# Designing a minibinder against an ester cyclase

The target was an ester cyclase from Alphaproteobacteria.

Target sequence: MTAMSTAQPTKDDELATIWGKWIAMCNGDLAIAGQIIAPDYKLHMSPLGGEDLSIYAGPDGMAGWIGQLHAAIDPFVFEVQVQPLFGEGMIAGRWLASGTYKGGFPGAKAKPGTAIRFAGADFLRVENGKVREYWLSADQLDLLRQLGMMG

Starting binder: SKKKKKKFYLFFAAFLLYQAKEILSDLVERIKSDDGSVSEEEIREALRQAYQLIDSAIEILREVANS

This is the structural model for those sequences.
Amino acid sequence: MTAMSTAQPTKDDELATIWGKWIAMCNGDLAIAGQIIAPDYKLHMSPLGGEDLSIYAGPDGMAGWIGQLHAAIDPFVFEVQVQPLFGEGMIAGRWLASGTYKGGFPGAKAKPGTAIRFAGADFLRVENGKVREYWLSADQLDLLRQLGMMG
Amino acid sequence: SKKKKKKFYLFFAAFLLYQAKEILSDLVERIKSDDGSVSEEEIREALRQAYQLIDSAIEILREVANS
Repeated sequence: MTAMSTAQPTKDDELATIWGKWIAMCNGDLAIAGQIIAPDYKLHMSPLGGEDLSIYAGPDGMAGWIGQLHAAIDPFVFEVQVQPLFGEGMIAGRWLASGTYKGGFPGAKAKPGTAIRFAGADFLRVENGKVREYWLSADQLDLLRQLGMMG
Repeated sequence: SKKKKKKFYLFFAAFLLYQAKEILSDLVERIKSDDGSVSEEEIREALRQAYQLIDSAIEILREVANS
């Protein structure tokens, strides 16, 4: 039996499948959320000190988040920048999100048509075939500046 | 749904306020250290950014309250 980097081909295949679905979900296929996200998953975001925000996002909450972003930014496309790494039930991947702001988001001063472009990294812990824990590190200051929320 | 949109807006307002808090907290710590690491221009810019984040959060909260 080989090291964790080459452990169980079916395990890495599972993680790769989940990552592909994760990106498809981010790209607007919202039904995927219920397929790949555990109902009691934990969400961590850098600006909130890594606090568990699962009370704001279950699979339905995640779909809602993504849907609201797509309502405000259209087109809105996530592209994989760095081939994901797999190990010990973890996925680590880096993406670039880009699109066009449509206007209408409260508190945003940016004009409709403003280009949106920011990158981020997702760290996903997979348990029993579903995402159980998610650490999001995104260039949120770029997004906030582009939306005109920082002057 | 309308409920999910409100939940997203409340989360986003909190996110903006947390970002403003981080800016202000960092500024306070640098001033307390009194090591000359922060200029008057940096102070003005940090305060302006925090003010705008708070203003945007208030607009989101008004939208939630009126919906």

All structures and changes in binding described here were computed, and none was measured.

## The first helix and the target's W65

Design 1 introduced K5R, F11D and F15M, and binding of the target was predicted to improve. Binder F11 had rested against the target's M45, L53, Y56 and W65. The smaller D11 kept target L53 and W65 and added hydrogen bonds to the backbone and side chain of target S54, suggesting that this spot suited a polar group. M15 traded target P47 and L144 for W65, while R5 left target Q68 to hydrogen-bond with the target backbone at G104. The binder also shifted, so no single edit could take the credit. All three were carried forward in the incumbent, the best design so far.

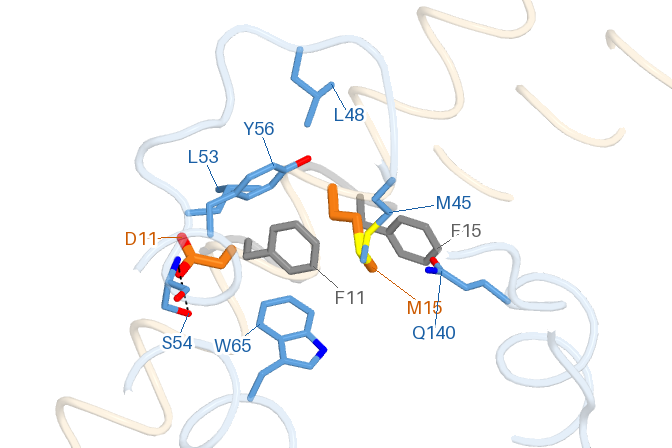
F11D and F15M near target M45, L53, S54 and W65, with old side chains gray, new ones orange and target residues blue. Throughout, dashed lines are the polar contacts of just the one model drawn; the description keeps to bonds found in a majority of the models.

Design 2 combined L53W and E63V, which seemed to hurt predicted binding badly. Binder L53 had touched target L141, and binder E63 had touched target P106. The variant could not be placed reliably, so its contacts were unknown. Tryptophan may have been too bulky for the leucine's space, though the valine could also have contributed.

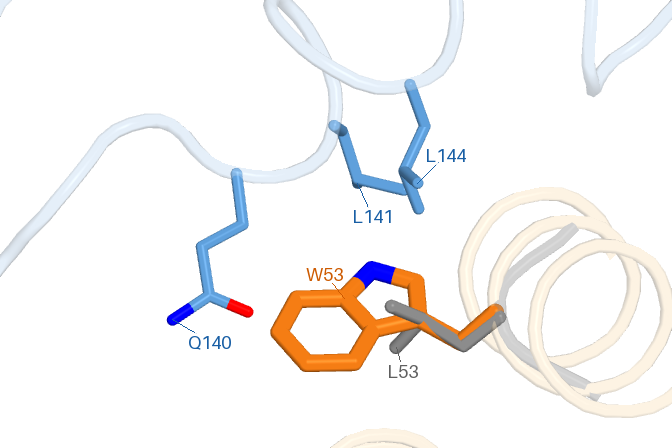
L53W laid onto the earlier pose, beside target Q140, L141 and L144.

In design 3, R44I, Q52E and I60L left the binder's predicted hold about as it was. Binder position 44 made no lasting contact with either side chain. E52 kept target M150 and added G151, while L60 kept target F105 and exchanged M149 for P106. As the binder shifted, its F12 gained target L144 and M149, but its R5 lost the hydrogen bond. Gains and losses may have cancelled, and the incumbent stayed.

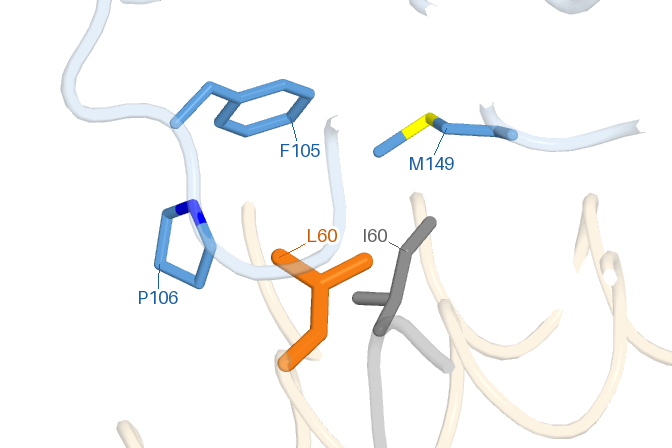
I60L beside target F105, P106 and M149.

Design 4 carried Y9A and I60K and, relative to the incumbent, was predicted to bind far worse. Binder Y9 had covered target F105 and P106, and binder I60 had met target F105 and M149. No dependable complex emerged. Removing an aromatic ring and placing a charge beside the same nonpolar patch were both plausible causes.

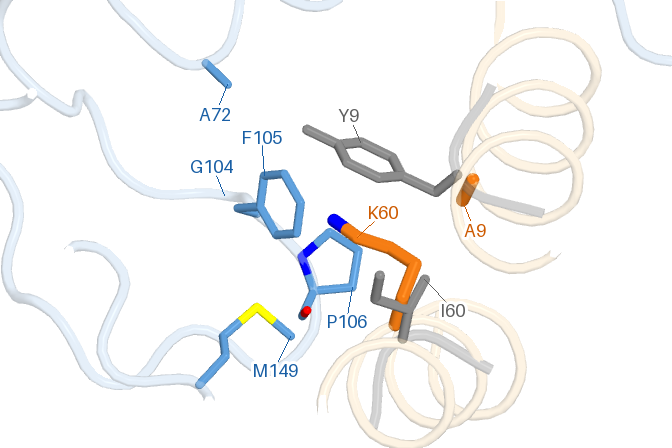
I60K and Y9A laid onto the earlier pose, near target F105, P106 and M149.

With Q19L, E22R and I60V, design 5 ranked below the incumbent in predicted binding. Binder Q19 had only grazed the target, whereas L19 lay against target P47 and L48. Binder position 22 moved from target P47 to L48. The shorter V60 touched target P106 in place of F105 and M149, and in the shifted complex binder R5 and D11 lost their hydrogen bonds to the target backbone. The added nonpolar contact apparently did not repay these losses.

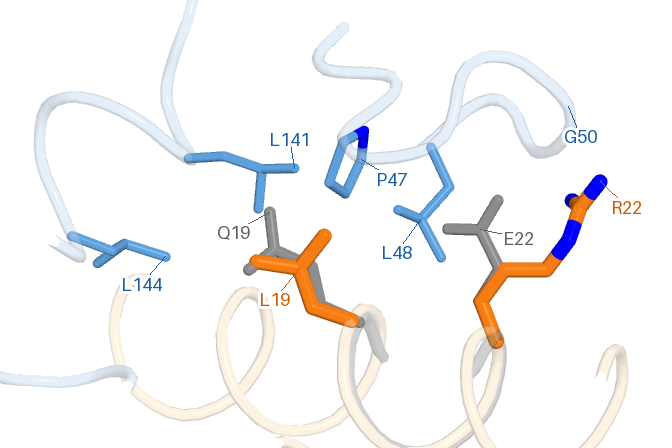
Q19L and E22R near target P47 and L48, with the old binder laid onto the new pose.

Adding F8H, D11I and Q52L in design 6 was expected to make binding much weaker. Binder F8 had spanned target W65, Q68 and L69; the smaller, more polar H8 kept only W65, with a hydrogen bond to target Y56. I11 touched target L53 and Y56, but its side chain could not reproduce the aspartate's hydrogen bonds. L52 left target M150 for L141, R145 and M149. The damage probably lay around target W65, from which binder F12 and M15 also withdrew.

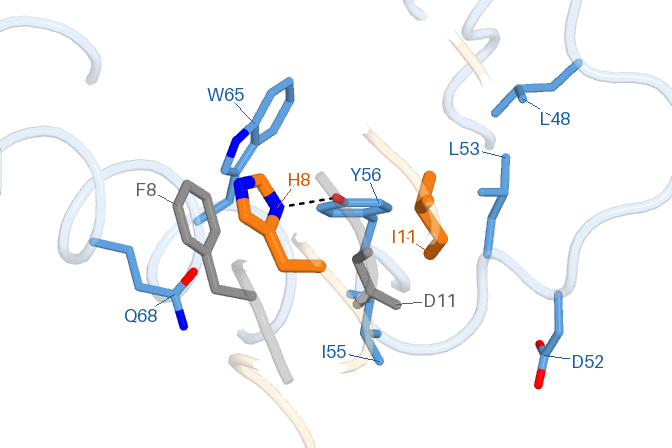
D11I and F8H near target L53, Y56, W65 and Q68.

## The target's F105, L144 and M149

After F12Q, Q49F and E63R in design 7, predicted binding deteriorated sharply. Binder F12 had bridged target W65 and F105, while binder Q49 and E63 had touched target L141 and P106, respectively. The new complex was too uncertain to interpret. A polar amide would be a poor substitute for a ring between aromatic neighbors, but the other edits could not be cleared.

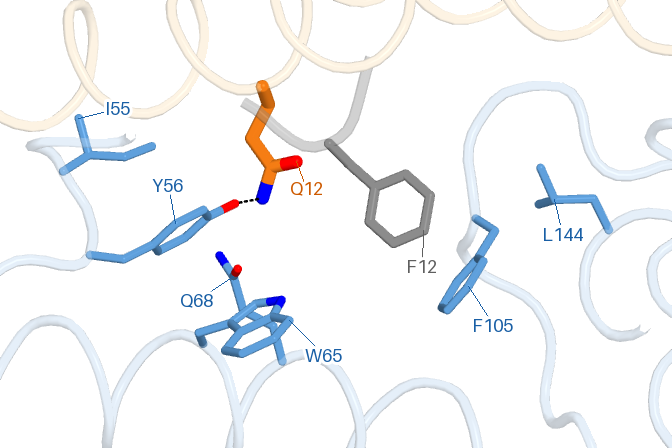
F12Q near target W65, F105 and L144.

The Q52E and S56N edits of design 8 appeared to do great harm to predicted binding. Binder Q52 had touched target M150. Binder S56 had fitted against target L144 and M149, hydrogen-bonding to the latter's backbone. The variant found no convincing position on the target. Since Q52E had been tolerated in design 3, suspicion fell on the asparagine, which may have outgrown the serine's space.

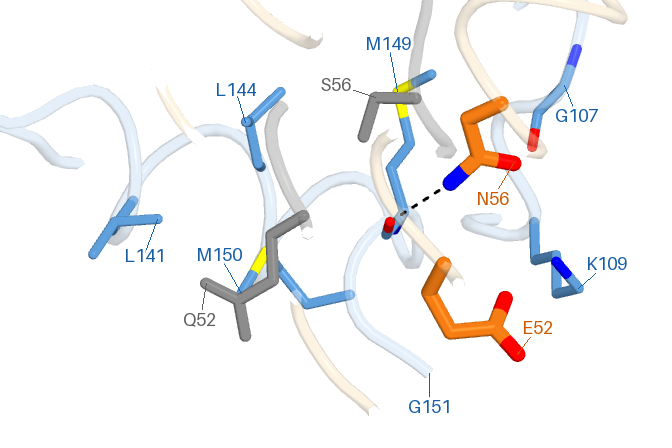
S56N and Q52E near target L144, M149, M150 and G151.

In design 9, L16Y and I60V left the modelled hold on the target much looser. Binder L16 had touched target L144. Y16 kept that contact, reached target G107 and M149, and hydrogen-bonded to the target backbone at P106. However, the binder moved, and both V60 and binder Y9 lost target F105. The larger ring may have gained its contacts by displacing its neighbors, although the valine had also appeared in an earlier setback.

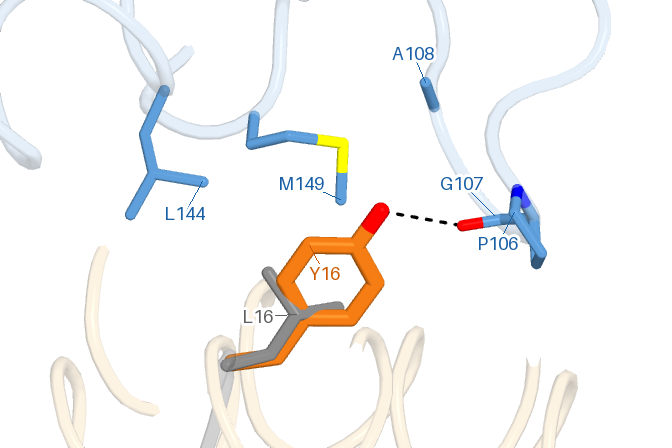
L16Y near target P106, G107, L144 and M149, with the old binder laid onto the new pose.

## The first helix and the target's loops

Design 10, with Y18E and E59A, was predicted to bind worse than the incumbent. Binder Y18 had lain against target G50, whereas E18 touched target L53, and binder E22 lost target P47. Binder position 59 only skimmed the target before and after, though alanine gave up a faint contact with target K109. Either the ring's cover of the loop or the glutamate's attraction to that lysine may have mattered.

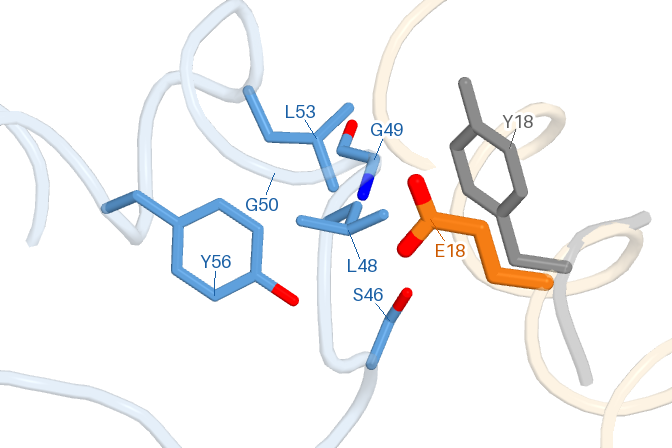
Y18E near target L48, G49, G50 and L53.

With R5Q and F12L, design 11 fell below the incumbent as a predicted binder. Q5 touched target Q68 in place of the arginine's hydrogen bond to target G104. L12 merely brushed target M149, abandoning the phenylalanine's contacts with target W65 and F105. The binder shifted, and its D11 lost the bonds to target S54. Together with design 7, this suggested that position 12 needed a large ring and that a nonpolar side chain alone was insufficient.

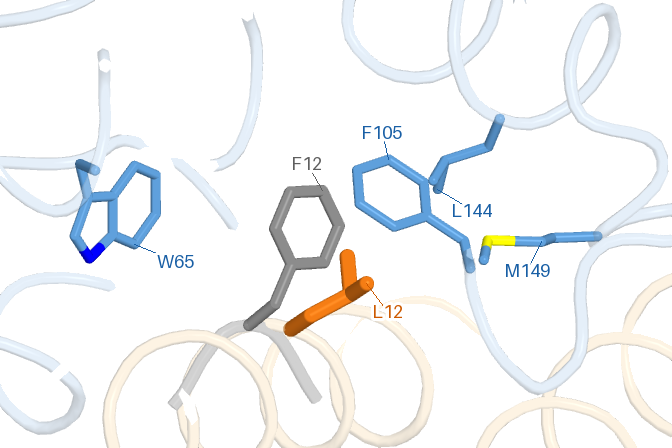
F12L among target W65, F105, L144 and M149.

Adding K7R and I60L in design 12 was predicted to make binding tighter. Binder K7 had scarcely reached target D52; R7 hydrogen-bonded to that residue's backbone and lay against target S54. L60 again held target F105 and P106. In the adjusted complex, binder D11 gained a hydrogen bond to target W65 and binder F8 regained target F105, although binder R5 lost its bond. I60L had brought no net gain in design 3, so the arginine's long reach and hydrogen-bond donors were a plausible explanation, but K7R was never tested alone. This design became the incumbent, and both edits were carried forward.

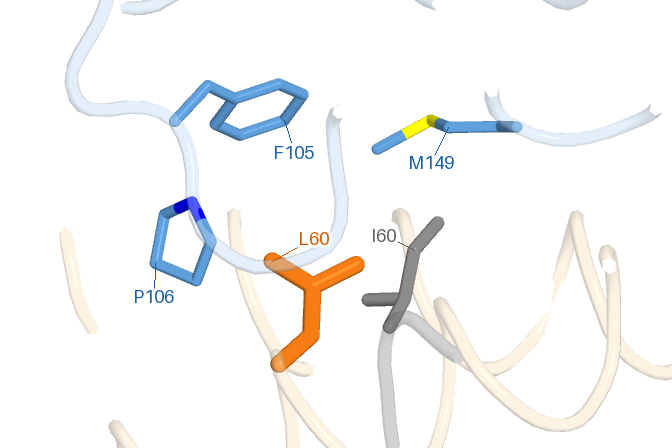
I60L beside target F105, P106 and M149.

## The target's S54 and G107

After D11S, K21Q and S56A in design 13, computed binding deteriorated greatly. Binder D11 had hydrogen-bonded to target S54 and W65, whereas S11 simply touched W65. Binder S56, which in the new incumbent bonded to the target backbone at G107, became an alanine with no hydroxyl, resting on target L144. Q21 added only a glancing contact with target L48. Binder R7 also lost its bond as the complex shifted, so polar anchors disappeared from both helices.

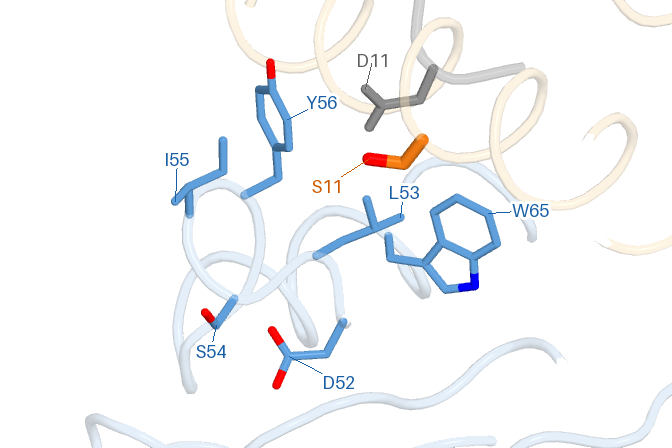
D11S near target D52, S54, Y56 and W65.

The Q49D, D55E and S56A edits of design 14 seemed to hurt predicted binding severely. D49 left target M150 for L141 and a salt bridge with target R145. Binder D55 had formed a salt bridge with target K109, but E55, despite its identical charge, made no stable contact. A56 again lacked the bond to target G107. The new salt bridge came with a shifted binder whose R7 and D11 lost their backbone bonds, probably a poor exchange.

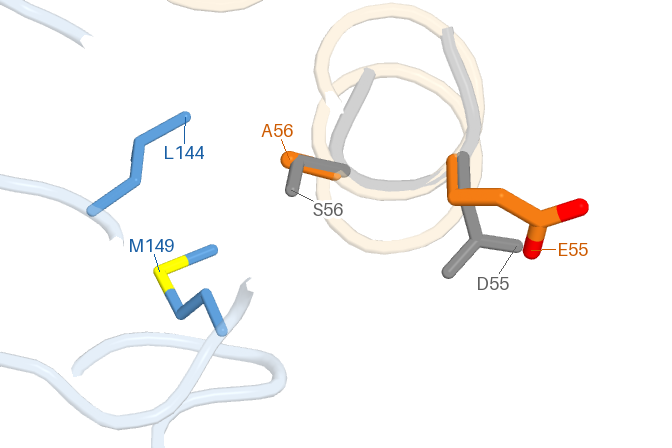
S56A and D55E near target L144 and M149, with the old binder laid onto the new pose.

In design 15, D11S, Q19V and S56A loosened the predicted hold. S11 hydrogen-bonded to target Y56 instead of S54 and W65, and binder R7 again lost its bond. V19 kept target L141 but lost P47. A56 stayed against target G107 and M149, without the hydrogen bond. The binder kept its position, which may explain why the loss was smaller than in design 13.

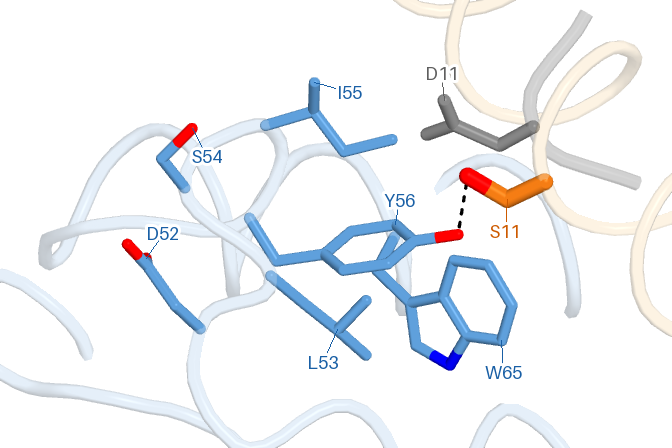
D11S beside target S54, Y56 and W65.

Design 16 carried L10I and Q52E and was predicted to bind about as well as the incumbent, which was retained. Neither side chain at binder position 10 engaged the target steadily. E52 kept target M150 and replaced a hydrogen bond to the target backbone at G151 with a salt bridge to target K109, apparently an even trade.

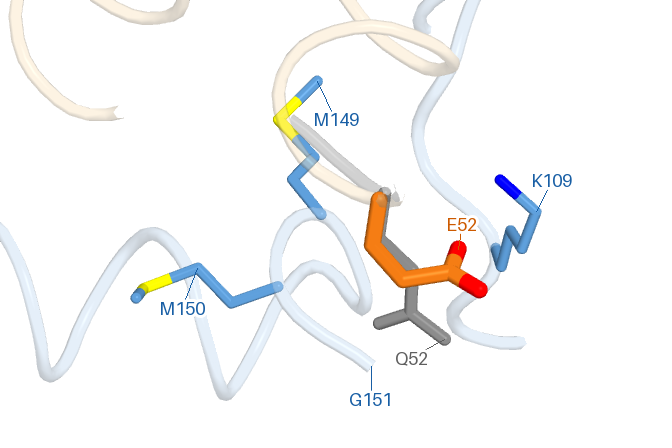
Q52E near target K109, M150 and G151.

With D11S and Q52E, design 17 ranked below the incumbent in predicted binding. E52 touched target M150 and G151, this time without the salt bridge. S11 again turned to target Y56, while binder R7 lost its bond to target D52 and binder M15 lost target W65. Because Q52E had been tolerated in design 16, D11S was the likely cause. A single hydroxyl apparently could not replace a carboxylate that engaged target S54 and W65 together.

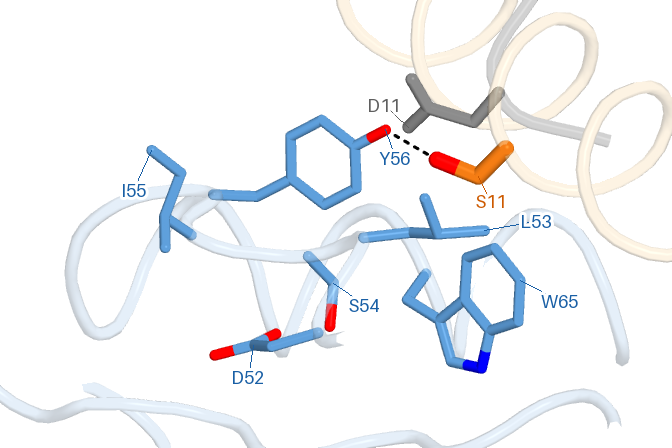
D11S near target D52, S54, Y56 and W65.

Adding D11H, R48F and L60Y in design 18 was expected to weaken binding greatly. The edits removed binder D11's carboxylate, replaced an arginine that only brushed target G151, and enlarged the leucine lying on target F105 and P106. No trustworthy arrangement was found. The rings at binder positions 11 and 60 may have fitted poorly, but their effects could not be separated.

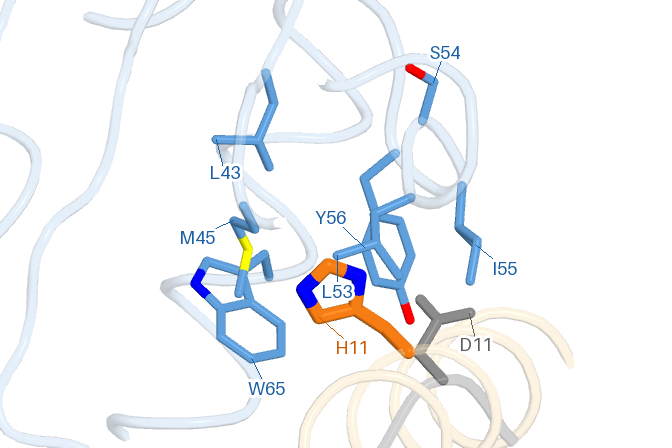
D11H near target L53, S54, Y56 and W65.

After R7L, L53F and S56Q in design 19, predicted binding deteriorated steeply. The leucine side chain could not make R7's hydrogen bond to target D52. Binder L53 had touched target M150 and formed a backbone-to-backbone bond with target M149, close to binder S56. The variant's placement was unresolved, but larger side chains at both positions may have prevented this close approach, as suspected in designs 2 and 8.

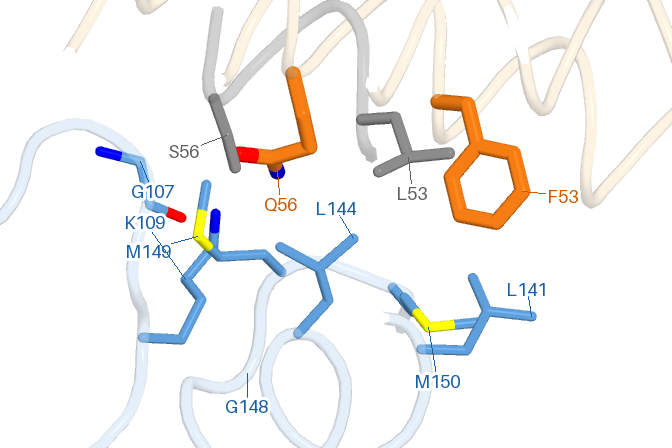
S56Q and L53F laid onto the earlier pose, near target G107, L144, M149 and M150.

## What the target wants from a binder

Design 12 was the best overall. It carried K5R, K7R, F11D, F15M and I60L, and was predicted to bind far better than the starting binder, with a confidently modelled interface.

Final binder: SKKKRKRFYLDFAAMLLYQAKEILSDLVERIKSDDGSVSEEEIREALRQAYQLIDSAIELLREVANS

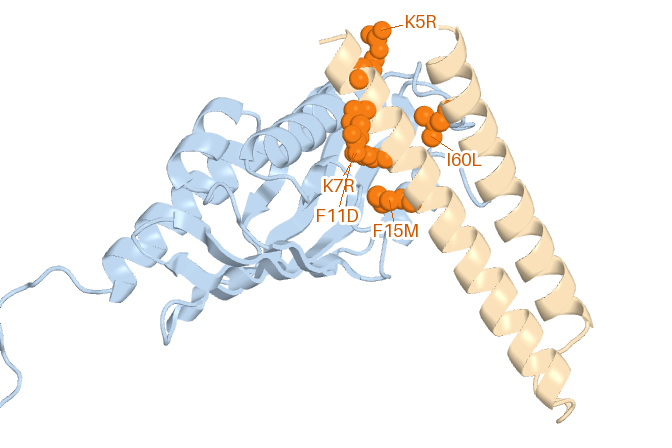
The final complex, with the target pale blue, the binder pale orange and side chains that differ from the start as orange spheres.

The predictions favored a nonpolar core on the binder's first helix: aromatic F8, Y9 and F12 around target F105, M15 against target L53 and W65, and L16 against target L144 and M149. Beside this core they favored polar anchors, with D11 bonding to target S54 and W65, and R7 to the target backbone at D52. The aspartate had the clearest support, since most other preferences were inferred from combined edits.

On the binder's second helix, the predictions favored leucine at 53 beside target M150, a small serine at 56 bonding to target G107, aspartate at 55 facing target K109, and leucine at 60 on target F105 and P106. Binder position 52 accepted glutamine or glutamate, and positions 10 and 44, off the interface, tolerated isoleucine.

The predictions argued against shrinking the binder's core aromatics, replacing D11 or the S56 hydroxyl, enlarging positions 16, 53 or 56, and placing valine, lysine or tyrosine at 60. New contacts seldom paid when they came at the expense of established hydrogen bonds.